# A minibinder for the S1 motif domain of ribosomal protein bS1

An arginine sits in a loop of our target, offering a binder both a positive charge and a long hydrocarbon stem to lean on. Beside it run strands carrying valine, leucine and isoleucine, and another loop supplies acidic side chains. This is the S1 motif domain of small ribosomal subunit protein bS1, from Neisseria meningitidis serogroup B.

Here is the target: GSLVKGSVKSVDAKGAVIALSDEVEGYLPASEFAADRVEDLTTKLKEGDEVEAVIVTVDRKNRSIKLSVK

And here is our starting minibinder, 93 residues long: SALNLVIIALAILEAVFGEEPGIAKKQKRMIKRFVRRAERFGRKRGVRSSIFFNGLERVKKIAALPEEPDPEFEDKMYDVELAERLLNKAENQ

The predicted pose of the binder on its target:
């Protein structure tokens, strides 16, 4: 998969919503942020941060995109 | 940026079709056209990104998949149409 750029729209301990464009959001689970376990993603990312991530799956039922940084 | 939009579109197509054994006839035609349009975009804008060209190569392999009826046709059509909208937007920037 190719790296795409997006910005953090919101973040909590379990994950972050990433704006990839004005029409496309992805979700980055904390478990996909790093090889080592991240217990609280808010210690690593804040709103407005730019993120490079890979699109792993497209959840067609929910029209959502799962991302990974690993 | 316009380039990031095209890269996202390519990545969506790869995520939806990249592990599939085949592709529906209509979607195959649409993706082949998408590839030609993305190639033109890269030439006209002088794109030099390896991410762009590697993604384009992966989607070309998708366009070469054998034709196969797909019970998830409409769901995947939504994703193909999304990729097309992103390319349209990039071409207009």

Every structure we discuss is predicted, and every effect on binding is computed rather than measured.

At the start, the binder's first helix lies against the target's V4, K5, L20, I55, V58 and I65. Its third helix reaches target S2, its fourth meets target D22, E23, V24 and R63, and a binder loop touches that arginine, R60. A script makes replacements in the binder, and we compare each design with the best so far, the incumbent.

## I8M

We begin in the first helix, where I8 rests against target V4 and L20. According to the prediction, the I8M variant binds worse than the incumbent. Methionine reaches the same partners, but binder V16 loses target V58. A flexible, unbranched chain may seat the helix less firmly than isoleucine does.

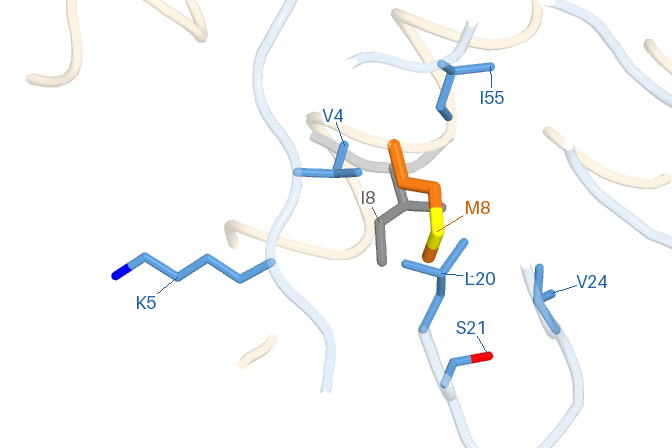
I8M near target V4, L20 and I55, with the old side chain gray, the new one orange and the target's residues blue. Throughout, dashed lines are the polar contacts of just the one model drawn; only those that persist from model to model count as bonds in the text.

## N4F and K76H

Binder N4 lies against target K5 and hydrogen-bonds to its backbone, while K76, in the fourth helix, grazes target R60. Bearing both replacements, the binder is predicted to bind far less strongly. No reliable pose emerges. Phenylalanine's side chain cannot make that hydrogen bond, a plausible cause, though histidine may share the blame.

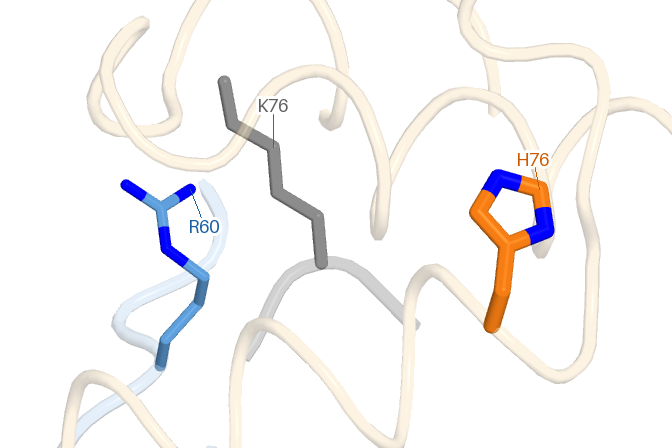
K76H near target R60, with the variant laid onto the earlier design's pose.

## I7L and A15P

Both positions are in the first helix: I7 brushes target S2, L3 and V4, and A15 brushes I55, V56 and V58. Next to the incumbent, this design is expected to bind worse. Leucine stays just as marginal, while proline settles against V58 and binder L82 gains target E23. Proline lacks the backbone NH that helices use, so strain might outweigh those gains.

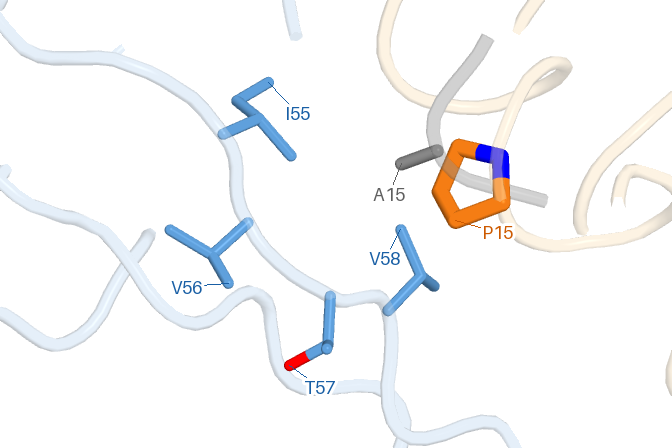
A15P beside target I55, V56, T57 and V58.

## E14I and L86V

E14, in the first helix, skims target G1 and S2, and L86, in the fourth, covers target V24. The prediction has this variant binding far worse than the incumbent. Its placement is uncertain. Both newcomers branch at the beta carbon, which helices tend to dislike, and valine has less reach than leucine. Either could matter.

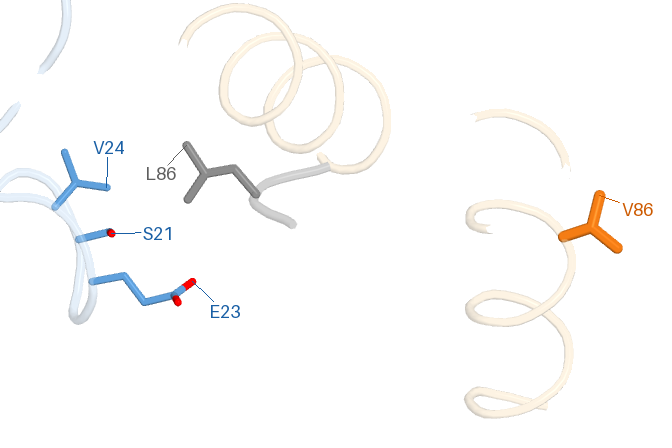
L86V near target S21, E23 and V24, with the variant laid onto the earlier design's pose.

## E14V and L82Y

Now E14, with its faint hold on target G1 and S2, changes along with L82, the other fourth-helix leucine on target V24. With these replacements, modelled binding is far weaker. Again we have no dependable pose. Tyrosine may be too bulky against V24, or position 14 may need a long, polar side chain.

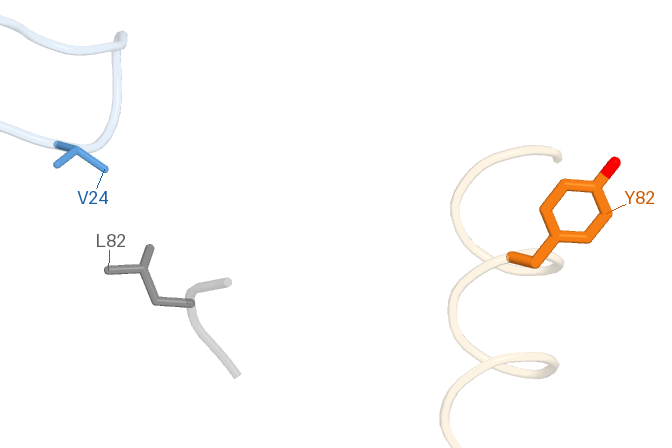
L82Y beside target V24.

## I8Q and E72A

Binder I8 contacts target V4 and L20, whereas E72, in a loop, only just reaches target R60. Beside the incumbent, this design is predicted to bind far worse. It finds no convincing position. A polar amide is probably a poor match for that hydrophobic patch, although losing a negative charge near R60 could contribute.

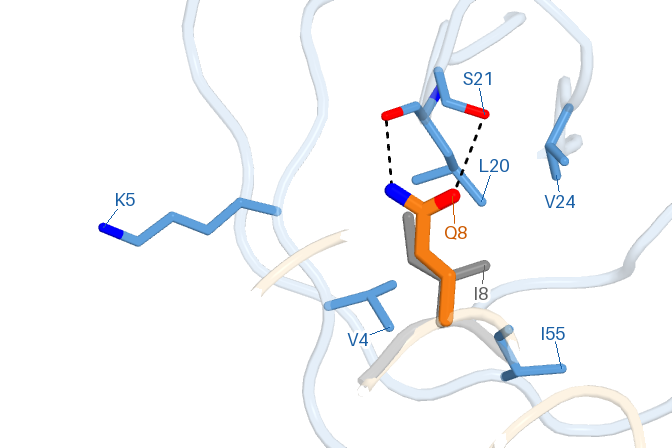
I8Q near target V4, K5, L20 and I55.

## V16F and K76A

V16, in the first helix, sits on target V58, and binder K76 lightly touches target R60. By the prediction, the variant binds worse than the incumbent. Phenylalanine spans V58 and R60, alanine makes no lasting contact, and the pose shifts. Binder A15, E20 and I51 pick up target V58, R60 and S2 respectively, but binder I12, R58 and D75 lose I65, S2 and R60. The large ring may be levering the binder out of its seat.

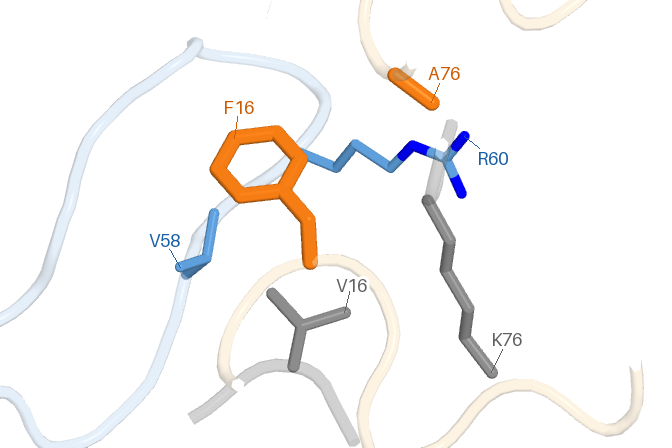
V16F and K76A near target V58 and R60.

## I7T

We return to binder I7, at the fringe of target S2, L3 and V4. Carrying threonine here, the binder is predicted to bind more strongly. T7 now nestles against V4. Perhaps the smaller side chain fits this edge more closely, and with a lone replacement we can assign the credit. This design becomes the incumbent.

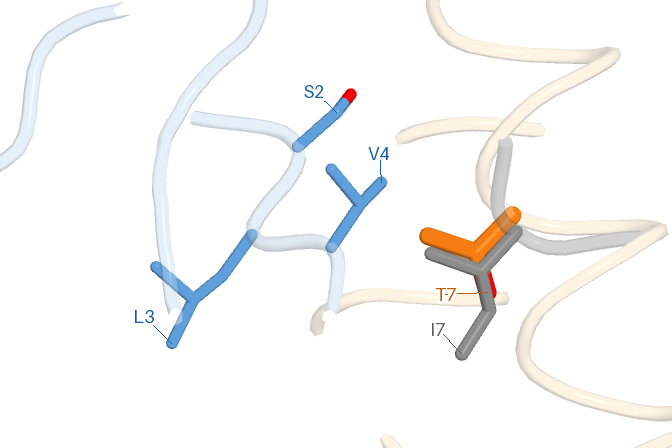
I7T beside target S2, L3 and V4.

## Y78F

Y78, in the fourth helix, leans on target R63. Compared with the incumbent, the Y78F variant is expected to bind worse. The ring still meets R63, so the contacts do not explain the loss. Only a hydroxyl has gone, which suggests that its polarity is useful beside the arginine.

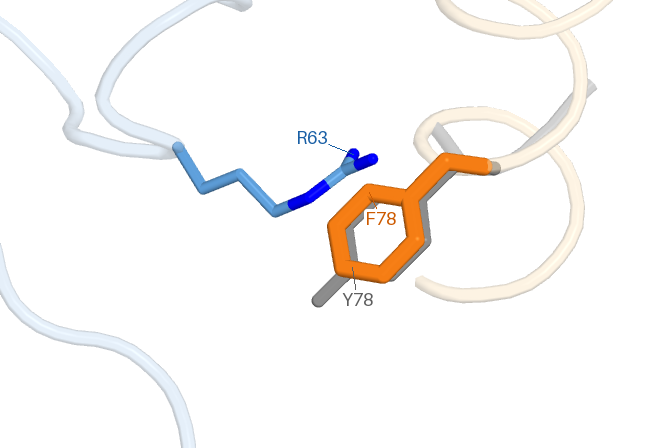
Y78F beside target R63.

## E68K and Y78F

Here the replacement of Y78, the partner of target R63, comes with a charge reversal at E68, a binder loop residue with no regular target contact. According to the prediction, this variant binds far worse than the incumbent. F78 keeps R63, K68 stays clear, and binder D79 gains a salt bridge to target R60. The drop exceeds that of Y78F alone, implicating E68K, though the contacts offer no reason.

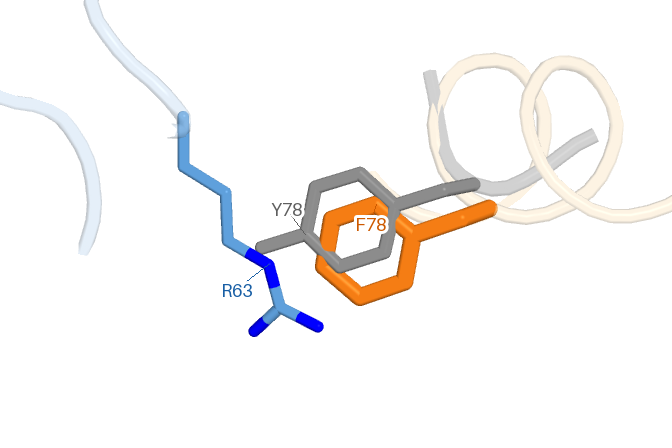
Y78F, in the design that also carries E68K, beside target R63.

## A11L and E14D

In the incumbent's first helix, A11 lies against target I55 and E14 hydrogen-bonds to target S2. Bearing these replacements, the binder has far weaker predicted binding. No trustworthy pose remains. Leucine may crowd a space suited to alanine, and the shorter aspartate may fall short of S2.

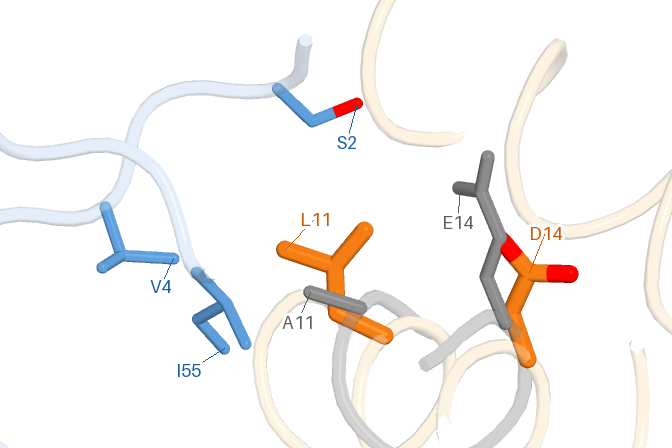
A11L and E14D near target S2, V4 and I55.

## A11V and L82H

Binder A11 faces target I55, and binder L82 now contacts both E23 and V24 of the target. Next to the incumbent, this design is modelled as binding far worse. We cannot place it with confidence. Valine adds bulk close to the helix backbone, and histidine brings polarity to V24; we cannot separate their effects.

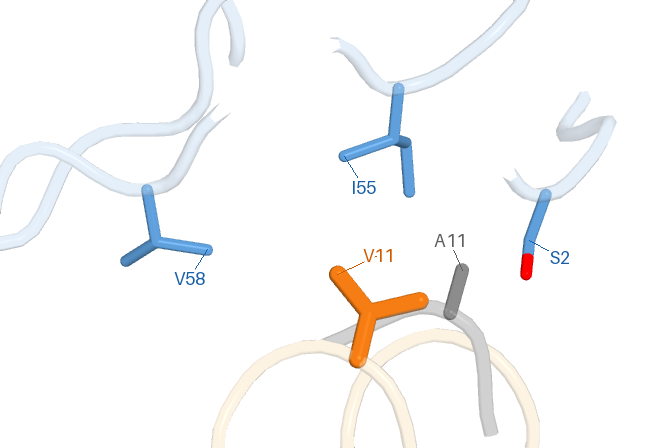
A11V near target S2, I55 and V58.

## T7L and D79Q

Binder T7 rests on target V4, while D79, in the fourth helix, grazes target V58 and R60. The prediction has this variant binding better than the incumbent. L7 only brushes L3 and V4, but Q79 lies against V58. Binder A15 also gains V58, and V16 meets R60, with a backbone hydrogen bond. The longer, neutral glutamine probably suits the hydrophobic V58 better than aspartate, though neither replacement is tested alone. Both go forward in the new incumbent.

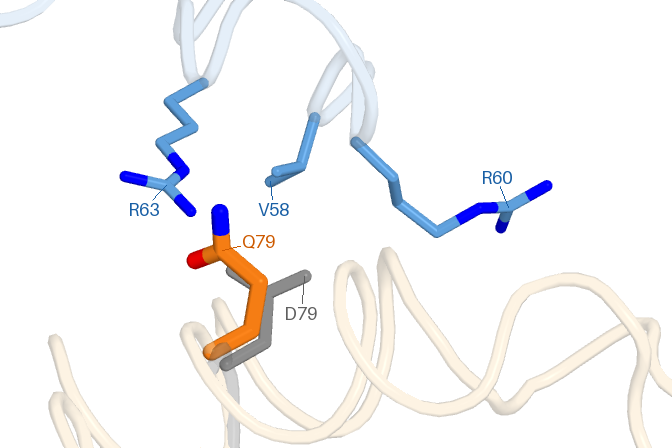
D79Q near target V58, R60 and R63.

## R58Q and L86A

The binder's R58, in the third helix, hydrogen-bonds to target S2, and its L86 covers target V24. With both replaced, the binder is predicted to bind less strongly. Neither new side chain keeps a stable target contact, although binder I8 picks up V24. Shortening both likely gives up more than that contact restores.

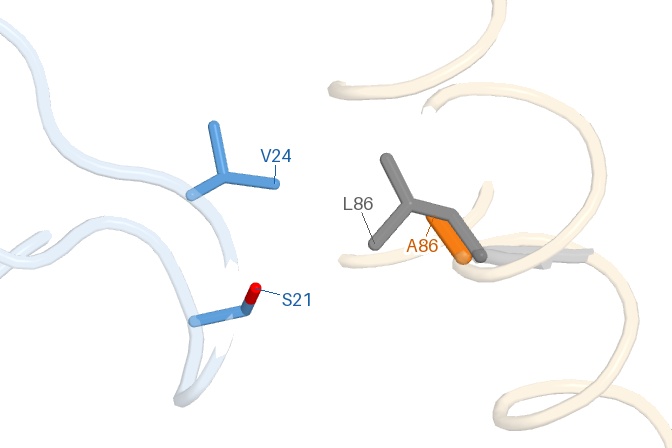
L86A near target S21 and V24.

## I51D and L86A

This time L86, the partner of target V24, changes together with I51, a third-helix residue against target L3. Relative to the incumbent, the design is expected to bind worse. D51 meets target S2 instead, with a backbone hydrogen bond, and A86 again loses V24. Binder V16 lets go of target R60, and L82 and K89 let go of E23. The hydrogen bond seems poor compensation for the lost hydrophobic cover.

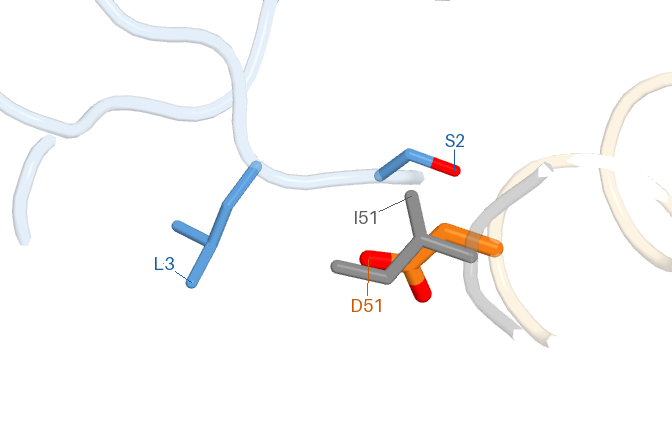
I51D beside target S2 and L3.

## A11K and D75E

Binder A11 touches target I55, and D75, in a binder loop, lies along target R60 and K61. According to the prediction, this variant binds worse than the incumbent. Both new side chains keep those partners, so the contacts leave the result unexplained. Still, every design that enlarges A11 has fared worse, hinting at limited room.

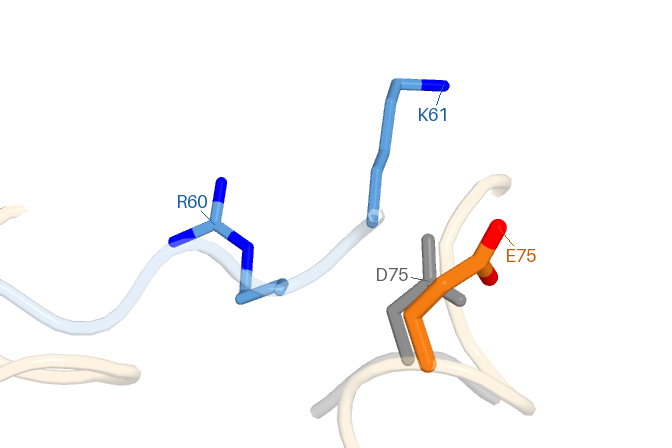
D75E beside target R60 and K61.

## E14R and K76A

In the incumbent, E14 only skims target G1 and S2, while K76 lies against target R60. Bearing these replacements, the binder is predicted to bind more strongly. R14 hydrogen-bonds to the backbone of target I55, and A76 still touches R60. Binder Q79 now meets R60 too and hydrogen-bonds to its backbone, while V16's hydrogen bond and E72's salt bridge to R60 disappear. Arginine's reach may supply a new anchor, and removing lysine may ease repulsion near R60. Neither is isolated, and both go forward.

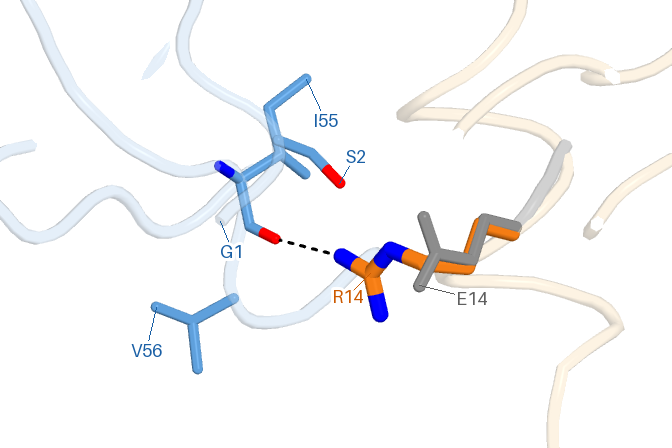
E14R near target G1, S2, I55 and V56.

## What this target wants from a binder

That last design is our best overall. It differs from the start by I7L, E14R, K76A and D79Q, and is predicted to bind far better, with a confidently modelled interface.

Its sequence: SALNLVLIALAILRAVFGEEPGIAKKQKRMIKRFVRRAERFGRKRGVRSSIFFNGLERVKKIAALPEEPDPEFEDAMYQVELAERLLNKAENQ

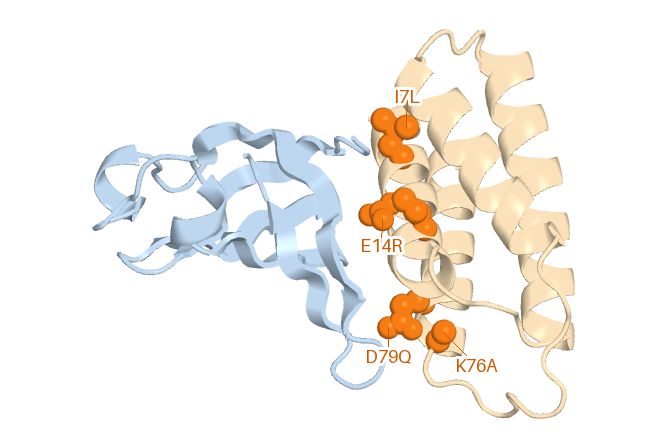
The final complex, with the target pale blue, the binder pale orange and the side chains that differ from the start as orange spheres.

The predictions favor a first helix fitted closely to the target's hydrophobic strands: isoleucine at binder position 8 against V4 and L20, isoleucine at 12 against I65, alanine at 11 against I55, and compact residues at 15 and 16 against V58. Position 7 is more flexible, since threonine and leucine both appear in improved designs. Binder I51 covers target L3.

Around that core, they favor side chains that hydrogen-bond to the target's backbone: binder N4 to K5, R14 to I55 and Q79 to R60. Target R60 also rests against binder V16 and A76, while binder D75 meets K61. Along the fourth helix, the favored pattern is tyrosine at 78 against target R63, leucines at 82 and 86 over V24, and the positive R85 and K89 facing the target's acidic loop at D22 and E23.

The clearest things to avoid, from single replacements, are methionine at 8 and phenylalanine at 78. Paired replacements caution more tentatively against polarity at 8, bulk at 11 or 16, proline at 15, shorter or beta-branched side chains at 14, a positive charge at 68, and giving up N4, I51 or either leucine over target V24.